The target is a DUF1499 domain-containing protein from a Gemmatimonadota bacterium.

Target sequence: MGEVNPLVRGLTEKSSETSPGAEDPRLRGRTYTIPFDHVWETSLRVIRGRLRGWTVVIDNDRAGRIDALATSALRRLETEVVVRIGLDENGQTRVDVEATTRTDVRDYGRCRRLIGRFTKHLDKELNPRPDQILDPTTMPRLEQST

Starting minibinder sequence: MTEEDKEFYETIKKYIEKNGPSMFYEIFKDLDAVFDIGPKKSSEKTEQIRNVLKKMESDGVIDVEEENKKDEEGYPYERPVKMFKIKKQ

Computed backbone of the complex, before any changes:
């Protein structure tokens, strides 16, 4: 029999975050050729209206940061989600997401799935053409001289 | 061109002349420091800045090249970076 309470054993916080080079496609984030204001307002609309169990806690457009809470209906799991929207090196709109489960249980890929759900809904709501989503992993060879 | 566009044009020209080839983000940060354009207006201003850069290229003042660059910590950027530089004659 399982003698150890999983809540006692699972005290380690679990999190996932995006980066352009991530092996998991759900964790690569997004770079759009769509203006910041449109991506920002659409992200809020997605969180408020398309994602069951999500609420906006704080939104700060000056910082390009949305703090949200995603709650599982069945298990009452709370996951903190931070969406960061800003400019990349070329002035395109970059979206990065971090998710951290508040409880002491293992997240079993919950953070990755939440990030993926947000990104999928954001893409759908923006309805971009293929050329409006830039490939974050394409890196031509650099010139070697100074 | 509006008067603000002309101010951006000259400010960008001076920046690139002084600092050499520059990324969009570096130009944006310089303009923000000079004109206090702020993140709330960044989409409107980024479009304006892009239009000014296109005008500068059309006028033969700058060239645009794509490069793989490294950040300040030495890590390569994940995508090619457009570099704006003064056109040599």
């Amino acid at each position: 029999m399982g003698e150890v309470n999983p809540l006692v054993r699972g005290l380690t916080e679990k999190s996932s975050e995006t980066s352009p080079g991530a092996e998991d496609p759900r964790l690569r984030g997004r770079t759009y050729t769509i203006p910041f204001d449109h991506v920002w307002e659409t992200s809020l609309r997605v969180i408020r209206g398309r994602l069951r169990g999500w609420t906006v806690v704080i939104d700060n457009d000056r910082a390009g940061r949305i703090d949200a809470l995603a709650t599982s209906a069945l298990r009452r799991l709370e996951t903190e989600v931070v969406v960061r929207i800003g400019l990349d090196e070329n002035g395109q709109t970059r979206v990065d997401v971090e998710a951290t489960t508040r409880t002491d249980v293992r997240d079993y890929g919950r953070c990755r799935r939440l990030i993926g759900r947000f990104t999928k809904h954001l893409d759908k709501e923006l309805n971009p053409r293929p050329d409006q989503i830039l490939d974050p992993t394409t890196m031509p060879r650099l010139e070697q001289s100074t | 061109m509006t008067e603000e566009d002309k101010e951006f044009y000259e400010t960008i020209k001076k920046y690139i002349e002084k600092n050499g080839p520059s990324m969009f983000y570096e130009i944006f940060k310089d303009l923000d420091a000079v004109f206090d354009i702020g993140p709330k207006k960044s989409s409107e201003k980024t479009e304006q800045i892009r239009n000014v850069l296109k005008k500068m290229e059309s006028d033969g003042v700058i060239d645009v090249e794509e490069e793989n660059k490294k950040d300040e910590e030495g890590y390569p950027y994940e995508r090619p970076v457009k570099m704006f530089k003064i056109k040599k004659q």

All structures here are computer models, and every effect on binding is predicted from them rather than measured.

## Position 82

What does K82T do in the binder's second strand?

It is predicted to strengthen binding and is kept. Lysine and threonine both hydrogen-bond to target N90 through their backbone, so the local contacts do not explain the gain. The benefit may be indirect, since binder F24 gains a backbone hydrogen bond with target E89.

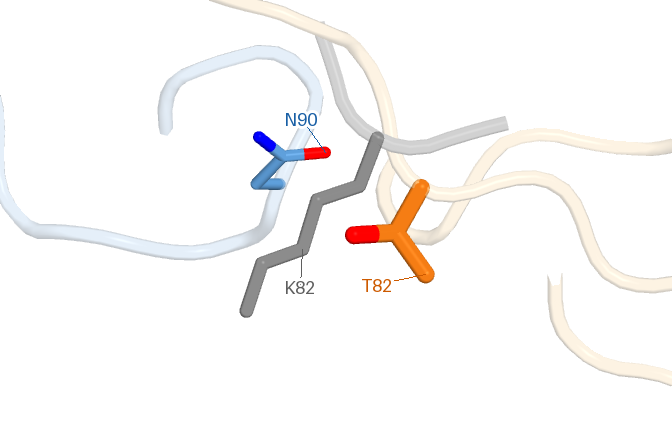
K82T beside target N90, with the old side chain gray, the new one orange and target residues blue. Throughout, dashed lines are the polar contacts of just the one model drawn; a bond that most other predictions lack is treated as absent in the text.

## Position 25

How does Y25L, in the binder's second helix, compare with the best design so far?

Predicted affinity increases, and the edit carries forward. Leucine preserves tyrosine's packing against target L87 and E89 and its backbone hydrogen bond with E89, while also reaching D88. That may help in this setting, although binder K40 loses a salt bridge to target D61.

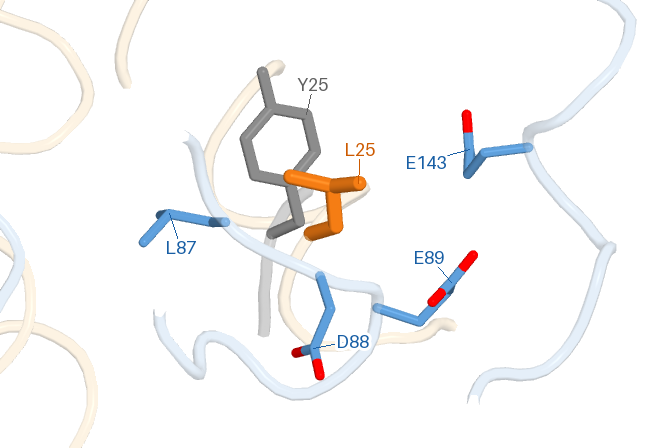
Y25L with target L87, D88 and E89.

## Positions 24, 72 and 79

What follows from F24Q/E72D/R79Q, which alters the second helix and two loop positions?

Predicted affinity decreases sharply, and the variant is dropped. Previously, F24 rests against target N90 and G91, R79 against target L134, and E72 has no stable partner. The variant cannot be placed reliably on the target, so its contacts are unknown and no single edit can be blamed.

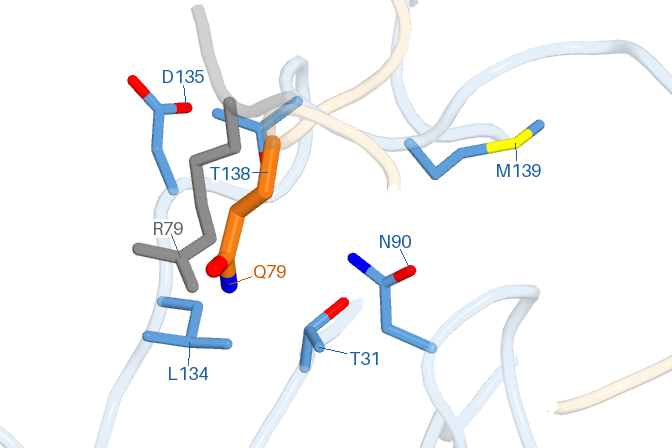
R79Q, overlaid on the earlier design's pose, near target N90, L134 and D135.

## Positions 41 and 79

Do the loop edits K41L/R79K help or hurt?

They are predicted to weaken binding greatly and are discarded. Position 41, previously unengaged, now meets target F36, G86 and L87. K79 retains arginine's contact with target L134, adding N90 and a salt bridge to D88. These gains do not explain the result, though the loss of binder D32's salt bridge to target R62 may contribute.

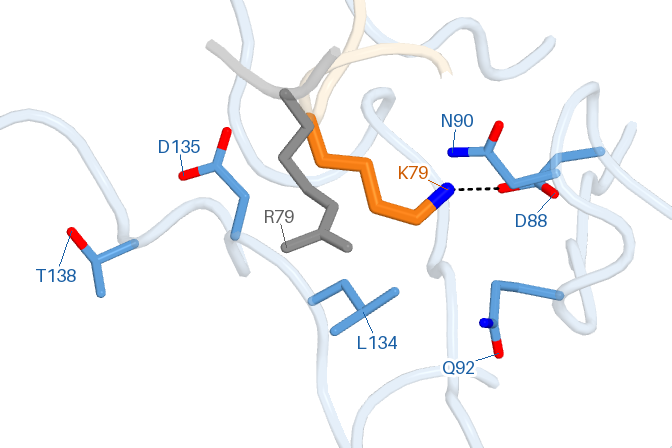
R79K among target D88, N90 and L134.

## Position 81

What happens when V81K puts a charge in the second strand?

Predicted affinity decreases, so valine stays. Valine sits against target E89, whereas lysine only grazes E89 and N90, suggesting that compact packing matters more here than an opposite charge. Elsewhere, binder Y75 meets target R141, but binder D32 loses its salt bridge to target R62.

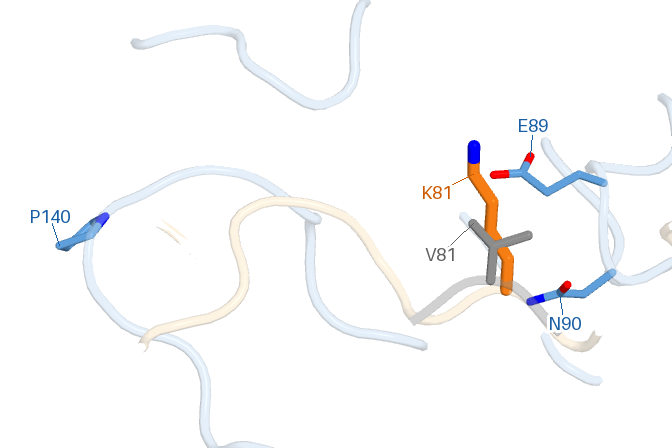
V81K near target E89, N90 and P140.

## Position 43

How does S43D fare in the third helix?

This edit is predicted to weaken binding and is left out. Serine touches target P35 and hydrogen-bonds to D37. Aspartate contacts both and bonds to the backbone of target F36 and D37, but brings its negative charge close to that of D37. Repulsion plausibly outweighs the gains, which include a salt bridge from binder K40 to target D61.

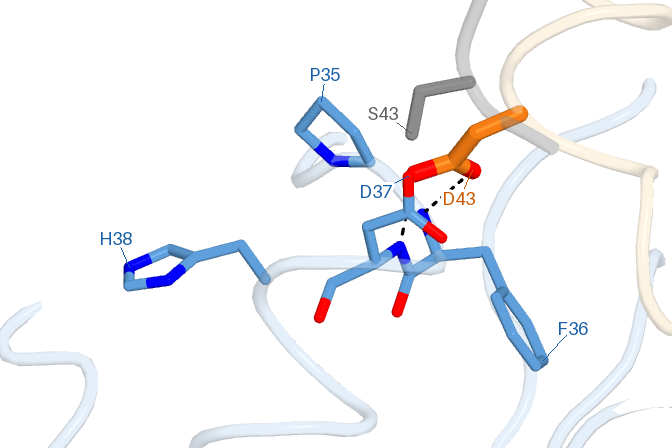
S43D beside target P35, F36 and D37.

## Positions 24 and 39

What comes of F24L/P39L, placing leucines in the second helix and the following loop?

The pair is predicted to strengthen binding, and both are kept. L24 retains the backbone bond to target E89 and contact with N90, but not G91. Where proline only brushes target R62, L39 lies against F36, A63 and G86.

The binder also shifts: its S42 meets target L87, and its S43 trades a hydrogen bond to target D37 for one to the F36 backbone. Added nonpolar contact may explain the gain, but neither edit is tested alone.

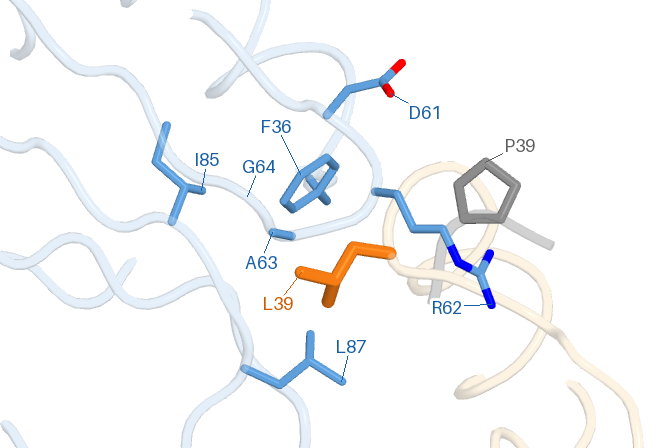
P39L with target F36, R62 and A63.

## Position 81 again

With the binder in its shifted pose, what does V81K do?

Predicted affinity decreases steeply, and valine again stays. Valine now contacts target E89 and T137, while lysine keeps only E89. A short, branched side chain seems to fit this strand position better than a long, flexible one.

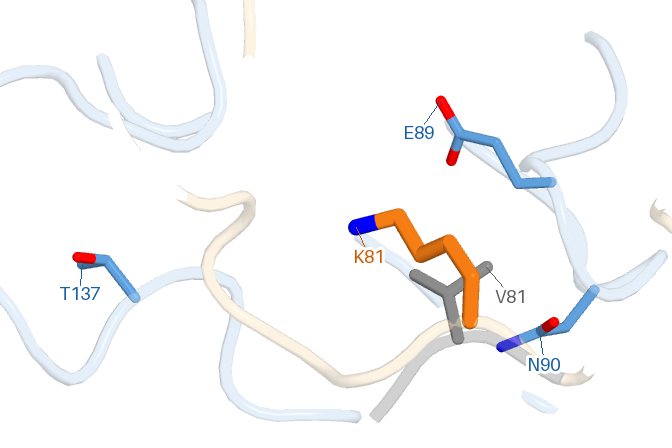
V81K near target E89, N90 and T137.

## Positions 23, 40 and 78

What is the effect of the loop edits M23S/K40R/E78M?

Predicted affinity increases, and all three carry forward. Lysine 40 only skims the target, but arginine lies against target F36, W40 and D61 and forms salt bridges with D37, E41 and D61. Its broad, positively charged end suits this aromatic and acidic patch and may drive the gain, though the edit is not isolated.

S23 keeps methionine's contact with target E89, and position 78 gives up faint contacts with target T138 and R141. Binder L39 loses some packing, and binder S43 its bond to target F36.

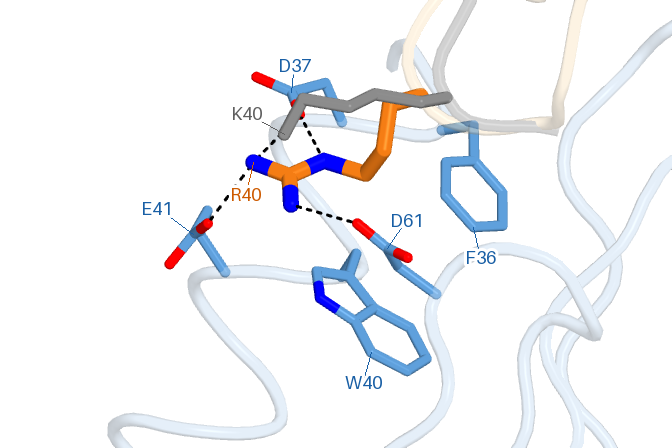
K40R among target F36, D37, W40, E41 and D61.

## Position 75

Does the loop edit Y75Q make a difference?

Predicted affinity is essentially unchanged, and the edit is not adopted. Neither tyrosine nor glutamine has a lasting contact with the target here, which probably explains the tolerance.

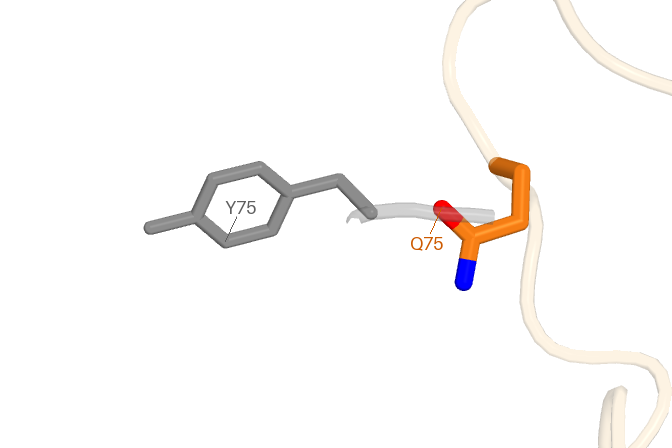
Y75Q, with the old binder overlaid on the new pose and no target residue close enough to draw.

## Position 32

How does D32W, in the second helix, affect the design?

It is predicted to weaken binding substantially and is rejected. Aspartate forms a salt bridge with target R62, whereas tryptophan finds no stable partner. Binder D36 and L39 gain backbone hydrogen bonds to R62, but these apparently cannot replace the charge pair.

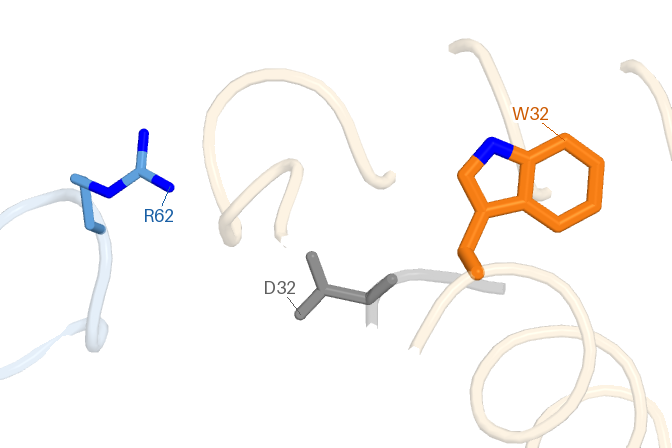
D32W beside target R62.

## Position 76

What does P76Y do in the loop before the second strand?

Predicted binding stays about level, and proline remains. A glancing contact with target P140 gives way to equally faint ones with T138 and M139, suggesting a peripheral position. Binder R79 gains a backbone hydrogen bond with target P136, without evident benefit.

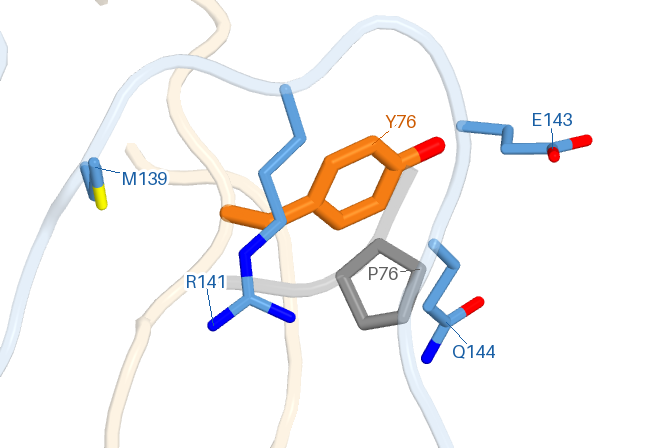
P76Y, with the old binder overlaid on the new pose, near target M139 and R141.

## Position 25 again

What if L25Y returns tyrosine to the second helix?

Predicted affinity holds steady, and leucine is retained. Tyrosine loses contact with target D88 but preserves the packing against L87 and E89 and the backbone bond to E89. Leucine's earlier advantage therefore seems to depend on the rest of the design.

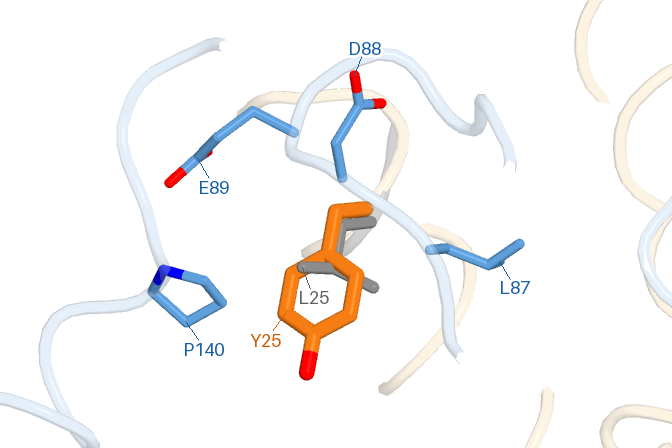
L25Y with target L87, D88 and E89.

## Positions 40, 78 and 82

How does R40K/M78K/T82K fare, with lysines in two loops and the second strand?

There is little change in predicted affinity, so the best design so far stands. K40 still touches target D37 and D61, but loses the aromatic contacts and keeps only the E41 salt bridge. Unlike the unengaged methionine, K78 forms a salt bridge with target D135 and a backbone bond with M139.

Position 82 keeps its backbone bond to target N90, and binder L39 gains contacts with target R62, A63 and G86. Gains and losses may cancel.

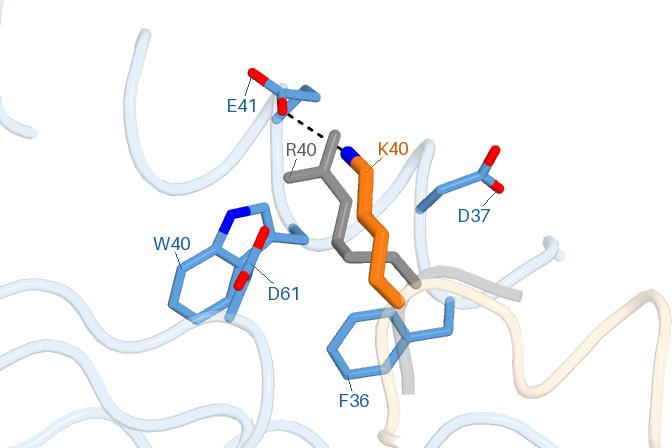
R40K among target F36, D37, W40, E41 and D61.

## Positions 38, 39 and 81

What results from G38N/L39H/V81T, which adds polar groups to a loop and the second strand?

Predicted affinity decreases, and the variant is set aside. N38 loses glycine's light touch on target R62. Position 39 exchanges packing against target F36 for contact with R62 and a hydrogen bond to its backbone. T81 only grazes target E89, where valine sits snugly.

Binder S23 gains a hydrogen bond to target E89, but binder E26 brings a like charge near it, and binder S42 leaves target L87. Lost packing and repulsion could both contribute.

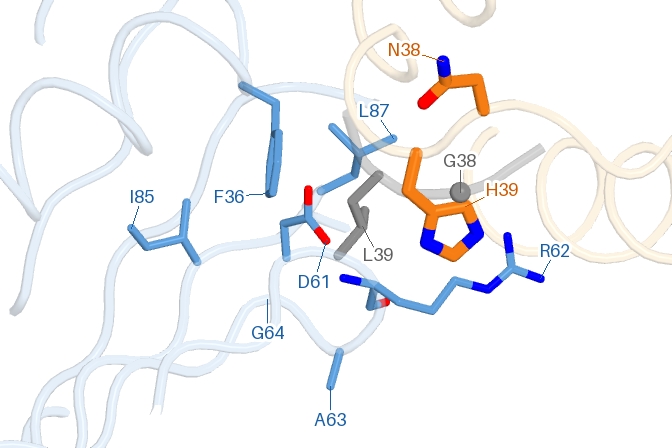
L39H and G38N near target F36, R62 and A63.

## Position 36

What does D36Y do in the loop after the second helix?

The edit is predicted to weaken binding greatly and is not kept. Aspartate's salt bridge to target R62 disappears, and tyrosine makes no lasting contact. The binder shifts: its L39 gains contacts, but its L24 leaves target N90 and G91, and its L25 loses the backbone bond to target E89. The charge pair may thus help orient the whole binder.

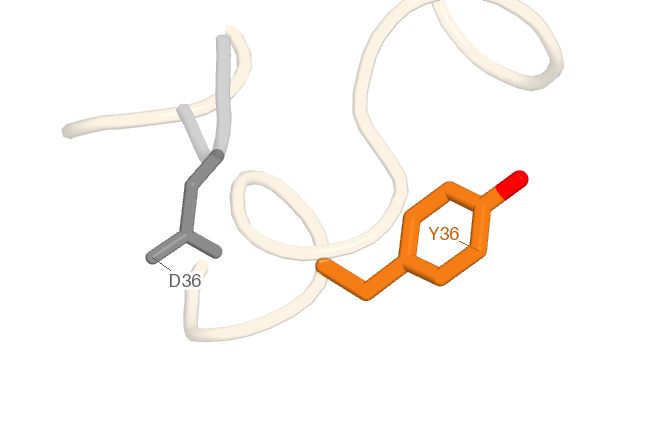
D36Y, with the old binder overlaid on the new pose and no target residue within drawing range.

## What the target wants

The best design overall carries M23S/F24L/Y25L/P39L/K40R/E78M/K82T. Its interface is modelled with confidence, and its predicted binding is far stronger than that of the starting design.

Final sequence: MTEEDKEFYETIKKYIEKNGPSSLLEIFKDLDAVFDIGLRKSSEKTEQIRNVLKKMESDGVIDVEEENKKDEEGYPYMRPVTMFKIKKQ

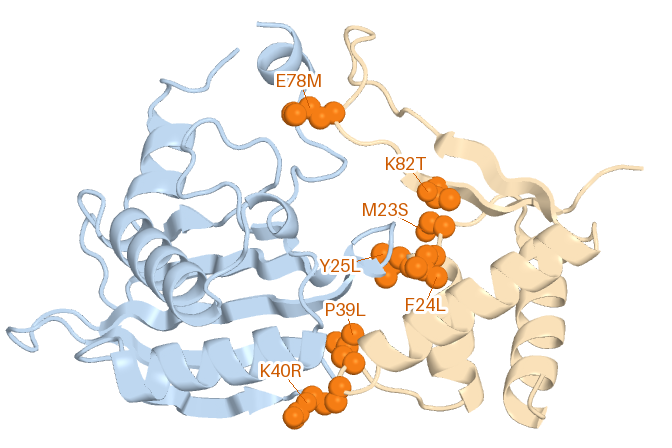
The final complex, with the target pale blue, the binder pale orange and side chains that differ from the start as orange spheres.

The predictions favor a binder that holds the target's L87–G91 stretch through packing and backbone hydrogen bonds. On the binder, that means leucine at 24, leucine or tyrosine at 25, phenylalanine retained at 28 and compact valine at 81, with the backbones of 80 and 82 bonding to target N90.

They also favor complementary charges: aspartates at binder 32 and 36 for target R62, and a positive residue at 40 for target D37, E41 and D61, beside a nonpolar residue at 39 for target F36. Binder R79, paired with target D88, seems worth keeping, though it is only ever replaced alongside other edits. The predictions disfavor aromatic replacements for those two aspartates, lysine at 81, and a negative charge at 43 next to target D37.